# Fitting a helical minibinder to a cold-shock domain

How does a small helical protein cover a surface where exposed aromatic rings lie among charged side chains? The rings offer nonpolar area to bury, while the polar groups around them need either a partner or access to water. This is the problem posed by the target, a cold-shock DNA-binding domain protein from Chlorobiales.

Target sequence: MERSKVKWFDGKKGYGFIVNPNGGEDVFVHFSAIVSEQTFKVLNQDADVEFVLEKTQKGYQAKNVRELNADTGTEVPQSGPSVAG

Starting binder, 93 residues: SKSLFDKTDKEVKRVIKRVIKRIAKKKGISASLISLKKMLRIYREKRDKMRRVGVTSVGSLVNAMSYDALDELGLYDIVDVDDLIDVLLDELN

Predicted complex (target, then binder):
Amino acid sequence: MERSKVKWFDGKKGYGFIVNPNGGEDVFVHFSAIVSEQTFKVLNQDADVEFVLEKTQKGYQAKNVRELNADTGTEVPQSGPSVAG
Amino acid sequence: SKSLFDKTDKEVKRVIKRVIKRIAKKKGISASLISLKKMLRIYREKRDKMRRVGVTSVGSLVNAMSYDALDELGLYDIVDVDDLIDVLLDELN
Repeated sequence: MERSKVKWFDGKKGYGFIVNPNGGEDVFVHFSAIVSEQTFKVLNQDADVEFVLEKTQKGYQAKNVRELNADTGTEVPQSGPSVAG
Repeated sequence: SKSLFDKTDKEVKRVIKRVIKRIAKKKGISASLISLKKMLRIYREKRDKMRRVGVTSVGSLVNAMSYDALDELGLYDIVDVDDLIDVLLDELN
């Protein structure tokens, strides 16, 4: 698990970049790699994230990305099967 | 060879044309389903944005434009993004 900051994320297009915690090239993140219970999966610019860093032939990619301190303590409008109060 | 960030638009157009033909052949679809104009526009937009925010790697640009291209062209379920990225990187070398 690595920690770093979101450099930029385009919520409409569903991808962005995380600052590489080890220095070097930025880390690509696609929305499908975001672990969130929200209906839409986005990252906030400059947010702190926790993730798995993968080095591939195509560059650095982030997997299992979670935004840290994502305090959205708002009501969930959908009726879920189980909502802990 | 030169970085994708340093190629002329004419050079990039030739690369993208080859990529389109290879992907279309590999997937058994018409090359006309993969709009050259849309891919060039996506390339220019991502290149310019990445320069402005200091994203510098060719891999980052290729990843971003490949995801955008499949989404805008409606080919997400037909063309594998990893194949598009691979073919793009191969044609750039």

Nothing here is measured; all structures and outcomes come from computational prediction.

The target's strands display Trp8, Tyr15, Phe17, Phe28 and His30, with Lys13 and Lys58 in nearby loops. Each mutant is made from, and compared with, the best binder so far, called the parent sequence.

## The aromatic face and the target's Lys58

Problem: Does binding get worse or better with N63S and A64F, both in helix 3?

Solution: Worse, the prediction says. In the parent sequence, Asn63 lies against target Phe28 and hydrogen-bonds to the backbone of target Lys58, while Ala64 rests on target Tyr15. The mutant cannot be placed reliably. A phenyl ring may crowd a space suited to a methyl group, but the two replacements are not tested apart.

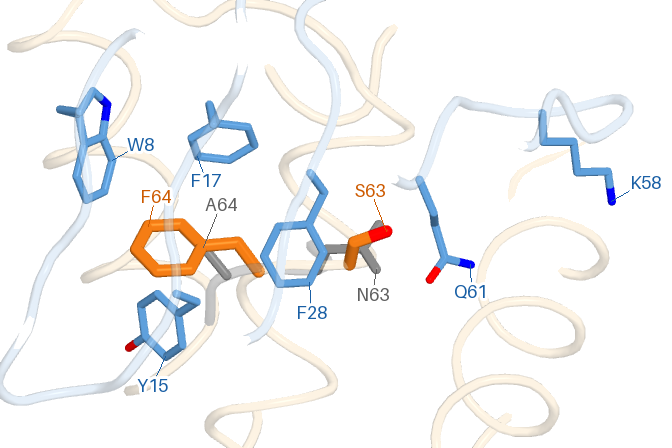
N63S and A64F near target Tyr15, Phe28 and Lys58, with old side chains gray, new ones orange and target residues blue. Only one of the repeated predictions is pictured each time, with dashes for its possible hydrogen bonds; the discussion ignores those that don't recur across predictions.

Problem: Do N63I and Y67T undermine what the parent sequence already does well?

Solution: Yes, predicted binding weakens. Both helix 3 positions originally touch target Phe28, and binder Tyr67 also meets target His30. The new contacts are uncertain. Losing an aromatic ring could matter, as could adding two beta-branched residues, which helices tend to accommodate poorly.

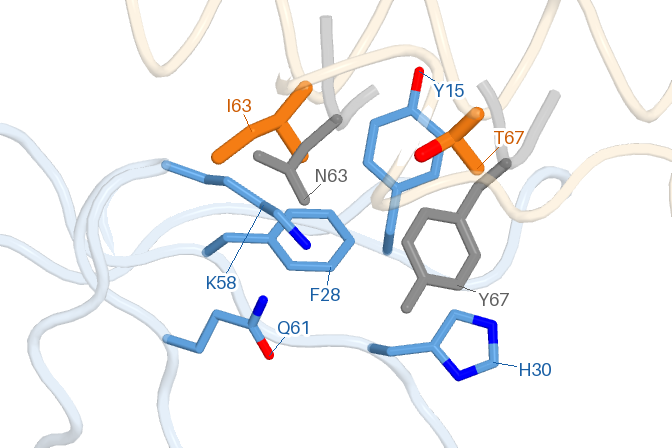
N63I and Y67T beside target Phe28, His30 and Lys58.

Problem: Is binding lower or higher after L89E in helix 4?

Solution: Lower, as modelled. Binder Leu89 leans on target Lys58, and with glutamate there, no dependable arrangement emerges. Lysine has a long hydrocarbon stem beneath its charge, so this position may need nonpolar contact more than an opposite charge.

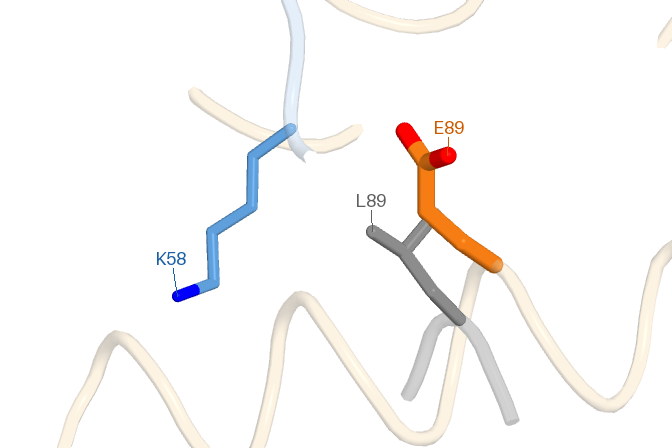
L89E next to target Lys58.

Problem: What happens to binding if M50V and N63D are introduced?

Solution: It is expected to decrease. Binder Met50, in helix 2, reaches target Phe17, and valine is shorter. Aspartate keeps the shape of binder Asn63 but brings a negative charge beside target Phe28. Either could be costly, and the mutant's placement is too doubtful to say which.

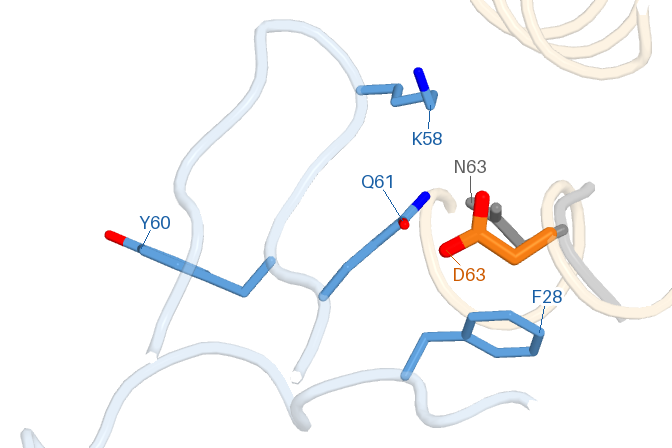
N63D among target Phe28, Lys58, Tyr60 and Gln61.

Problem: Does the mutant with S60T, D68P and D82S bind better or worse?

Solution: Worse, by prediction. In the parent sequence, Ser60 touches target Phe17 and Asp82 touches target Lys58, while Asp68 forms a salt bridge with target Lys13 and a hydrogen bond with target Tyr15. The mutant's contacts are unresolved. Proline lacks the carboxylate for those bonds and may distort helix 3, though its effect is not isolated.

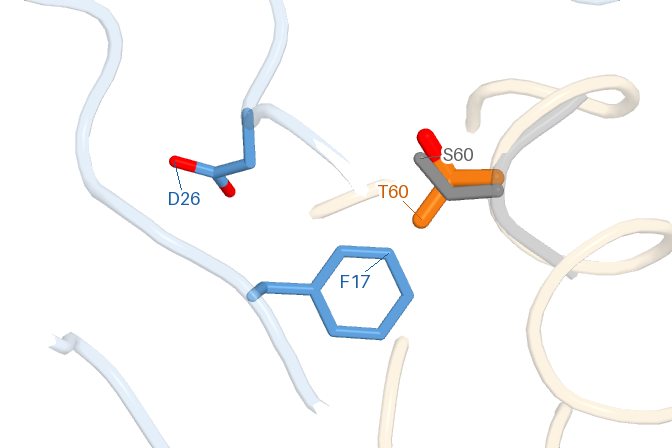
S60T, laid onto the parent sequence's pose, near target Phe17 and Asp26.

Problem: Do S60L and Y67L build on the parent sequence's fit or undermine it?

Solution: They undermine the computed fit. Leucines replace the small serine by target Phe17 and the tyrosine against target Phe28 and His30, and the binder finds no convincing position. Aliphatic side chains alone are apparently not enough to match this aromatic surface.

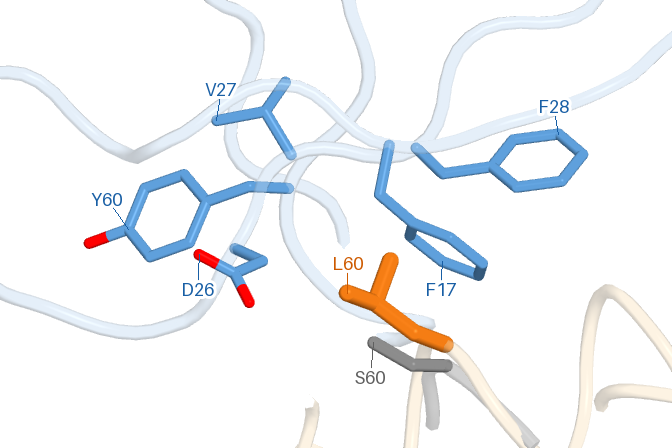
S60L with target Phe17, Asp26 and Phe28.

Problem: Is binding higher or lower after Y67W, D82S and D86I?

Solution: Lower, in the model. Tryptophan enlarges the ring facing target Phe28 and His30. Helix 4 meanwhile loses Asp82, which contacts target Lys58, and Asp86, which grazes it. Crowding or reduced charge attraction could be responsible, but there is no trustworthy mutant complex to distinguish them.

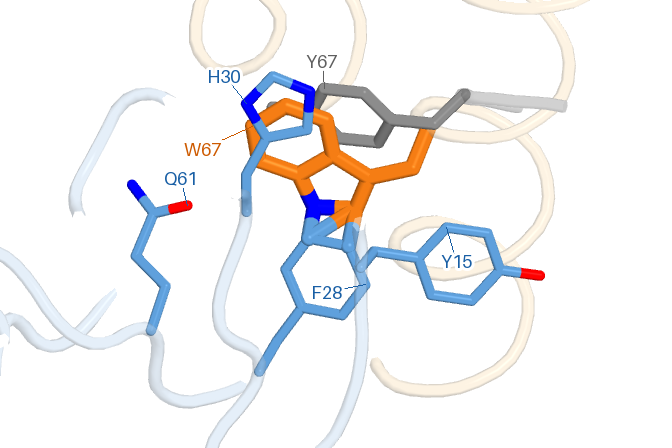
Y67W near target Tyr15, Phe28 and His30.

## The edges of the site

Problem: Suppose G59K goes into helix 3. What happens to binding?

Solution: Predicted binding increases greatly, and this mutant becomes the parent sequence. Binder Gly59 only brushes target Lys58, whereas the new lysine lies against target Lys58 and Gly59. Binder Tyr67 also gains contact with target Tyr15, although binder Lys49 loses its salt bridge to target Asp10. The long side chain probably fills space beside the target loop, and replacing glycine may also steady the helix.

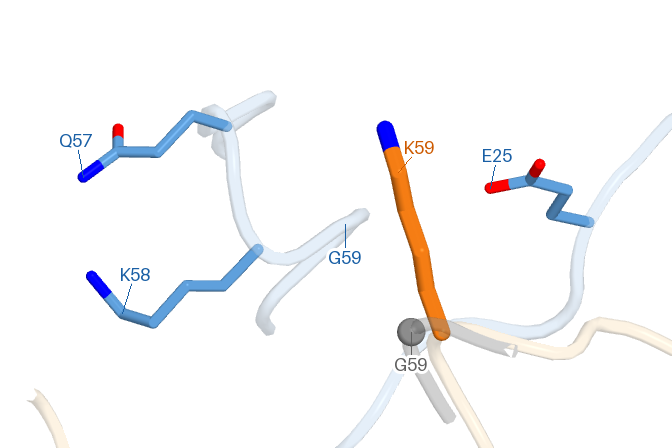
G59K alongside target Gln57, Lys58 and Gly59.

Problem: Does binding get better or worse with K49H and E72R?

Solution: Far worse, according to the prediction. Binder Lys49, in helix 2, lies on target Trp8, and binder Glu72, in helix 3, is just within reach of target Lys13. The mutant has no reliable docking position. Histidine may cover the tryptophan less well, and arginine may repel the target lysine, but their shares are unknown.

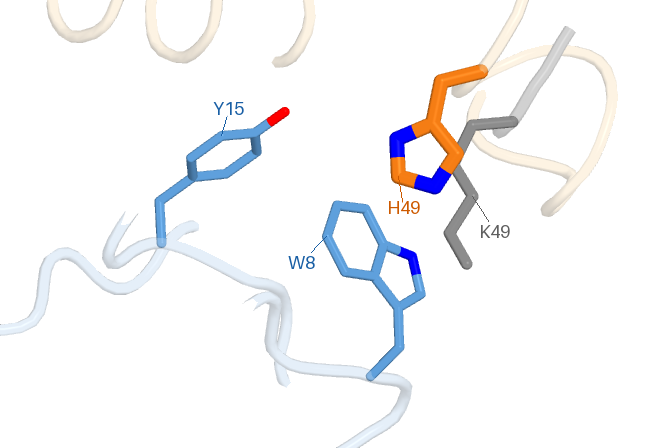
K49H beside target Trp8 and Tyr15.

## Helices 3 and 2 across the strands

Problem: Do S60N and N63M undermine what helix 3 already does well?

Solution: No, they bring a large predicted gain, and both are carried forward. Binder Asn60 keeps serine's contact with target Phe17 and adds a hydrogen bond to the backbone of target Asp26. Binder Met63 gives up asparagine's hydrogen bond but nestles against target Phe28 and Lys58, and binder Lys59 gains contact with target Gln57. The pair plausibly works by matching an amide to exposed backbone and a flexible nonpolar chain to a ring and a lysine stem.

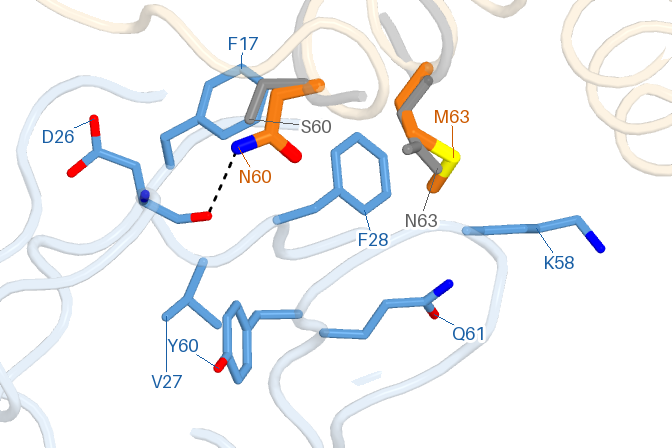
S60N and N63M with target Phe17, Asp26, Phe28 and Lys58.

Problem: Is binding lower or higher after M63F and D86E?

Solution: Lower, as computed. Binder Phe63 retains methionine's partners and also touches target Gln61. However, binder Asp86 forms a salt bridge with target Lys58 in the parent sequence, and Glu86 scarcely meets that lysine. Binder Lys59 and Asp82 also lose their packing against target Gln57 and Lys58, respectively. Together, the replacements seem to loosen the fit around this loop.

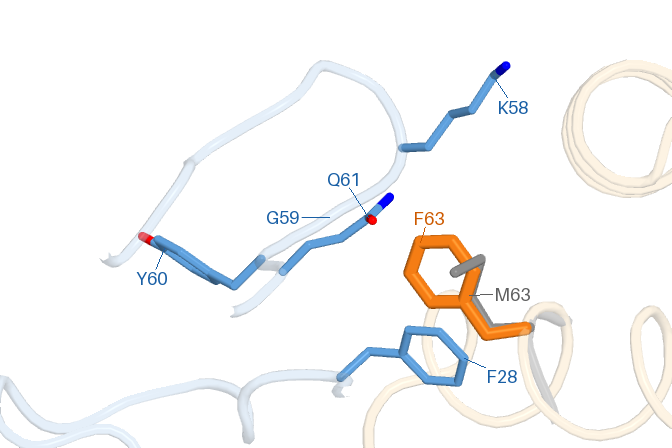
M63F among target Phe28, Lys58 and Gln61.

Problem: What does introducing K46E in helix 2 do to binding?

Solution: Modelled binding decreases sharply. Glu46 keeps lysine's hydrogen bond to target Tyr15 and adds a salt bridge to target Lys13, while binder Lys49 regains its bridge to target Asp10. Yet target Tyr15 loses its packing with binder Tyr67 and its hydrogen bond with binder Asp68, and binder Met63 parts from target Lys58. The new charge pairs apparently cannot repay the disturbance along helix 3.

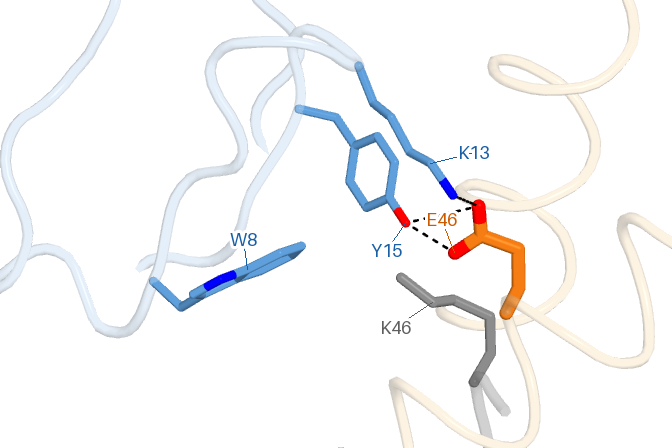
K46E near target Trp8, Lys13 and Tyr15.

Problem: Does binding get worse or better with M63Y alone?

Solution: Worse, the model suggests. Tyrosine still touches target Phe28 and Lys58, and it hydrogen-bonds to target Gln61. Binder Asp82 trades packing for a salt bridge with target Lys58, while binder Lys59 stops resting on target Gln57 and Gly59. A rigid ring probably adapts to this loop less readily than methionine does.

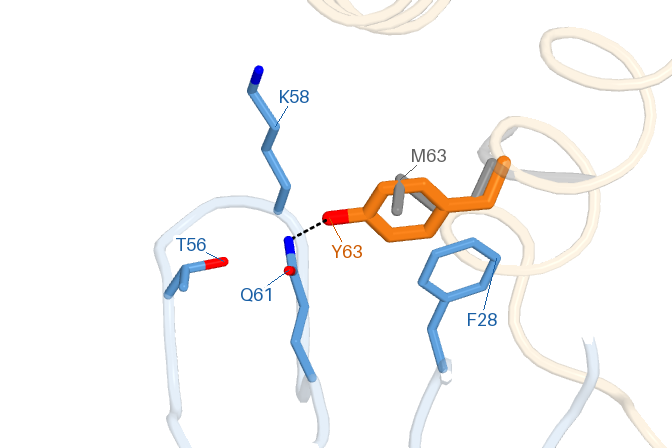
M63Y with target Phe28, Lys58 and Gln61.

Problem: Do N60A and M63F undermine the parent sequence's hold on the target?

Solution: Yes, the predicted loss is large. Ala60 still meets target Phe17 but cannot make the side-chain hydrogen bond to target Asp26, while Phe63 keeps methionine's partners. Binder Lys59 loses both its packing and its hydrogen bond with target Gln57, and binder Met50 leaves target Trp8, though binder Asp82 gains a salt bridge to target Lys58. The drop exceeds that of the other Phe63 mutant, which suggests, without isolating it, a role for Asn60.

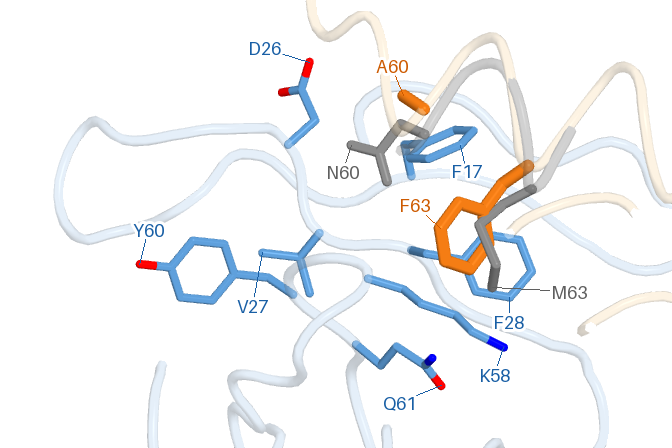
N60A and M63F near target Phe17, Asp26, Phe28 and Lys58.

## Around the target's Trp8

Problem: Is binding higher or lower after G54I, in the loop between helices 2 and 3?

Solution: Much lower, by prediction. Glycine makes only glancing contact with target Lys7 and Asp26. Isoleucine presses on target Lys7 and Phe17, but binder Met50 and Val53 both lose target Trp8. The loop may need glycine's small size or backbone freedom to seat helix 2 on that ring.

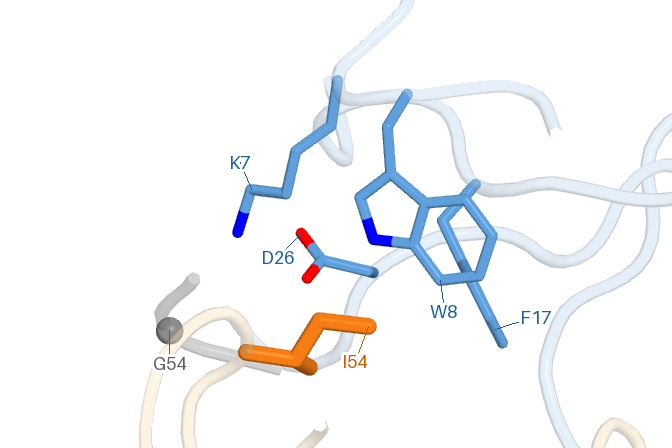
G54I among target Lys7, Trp8, Phe17 and Asp26.

Problem: What happens to binding with D6N, K46R and M50L together?

Solution: It is predicted to increase, and all three replacements are kept. Binder Arg46 preserves the hydrogen bond to target Tyr15 and adds packing against target Trp8 and a salt bridge with target Asp10, roles that suit its flat, positive guanidinium group. Leu50 touches target Trp8 and Phe17 as methionine does, and binder position 6, in a loop, has no lasting target contact before or after. Binder Lys59 loses its packing with target Gln57. Arginine offers the most visible explanation, but no mutant tests it alone.

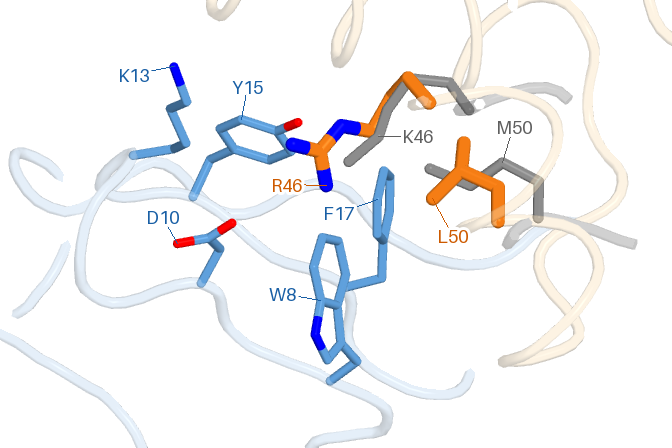
K46R and M50L beside target Trp8, Asp10, Tyr15 and Phe17.

## The interface as a whole

The best design carries D6N, K46R, M50L, G59K, S60N and N63M. It is predicted to bind far better than the starting binder, and its interface is modelled with confidence.

Final sequence: SKSLFNKTDKEVKRVIKRVIKRIAKKKGISASLISLKKMLRIYRERRDKLRRVGVTSVKNLVMAMSYDALDELGLYDIVDVDDLIDVLLDELN

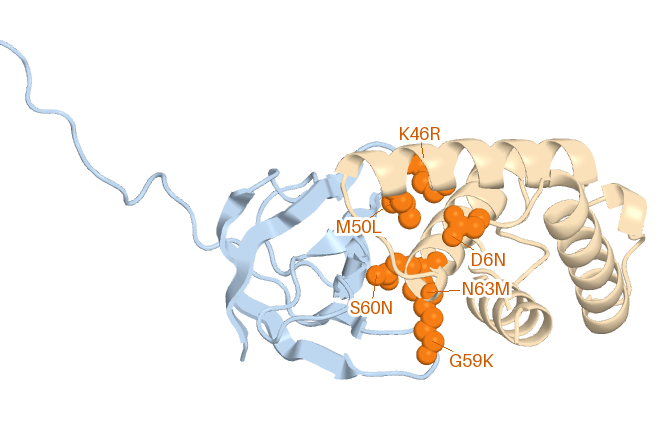
The final complex, with the target pale blue, the binder pale orange and side chains that differ from the start as orange spheres.

The predictions favor a binder that covers the target's aromatic rings closely and pairs with the polar groups beside them. In helix 2, that means a long positive side chain at 46, near target Trp8, Asp10 and Tyr15, with Lys49, Leu50 and Val53 also covering the tryptophan. Glycine is preferred at 54 in the following loop.

In helix 3, they favor lysine at 59 along the target's Lys58 loop, asparagine at 60 reaching the backbone of target Asp26, and flexible, nonpolar methionine at 63 over target Phe28. The binder's small Ala64, aromatic Tyr67 and acidic Asp68 gather around target Tyr15, while its Asp71 and Glu72 pair with target Lys13. Helix 4 serves both the charge and the stem of target Lys58, through acidic Asp82 and Asp86 and nonpolar Ile85 and Leu89.

The predictions disfavor glutamate at 46 or 89, isoleucine at 54 and aromatic rings in place of Met63. Several of these add a contact locally while costing others elsewhere, so a replacement is best judged by its effect on the whole interface.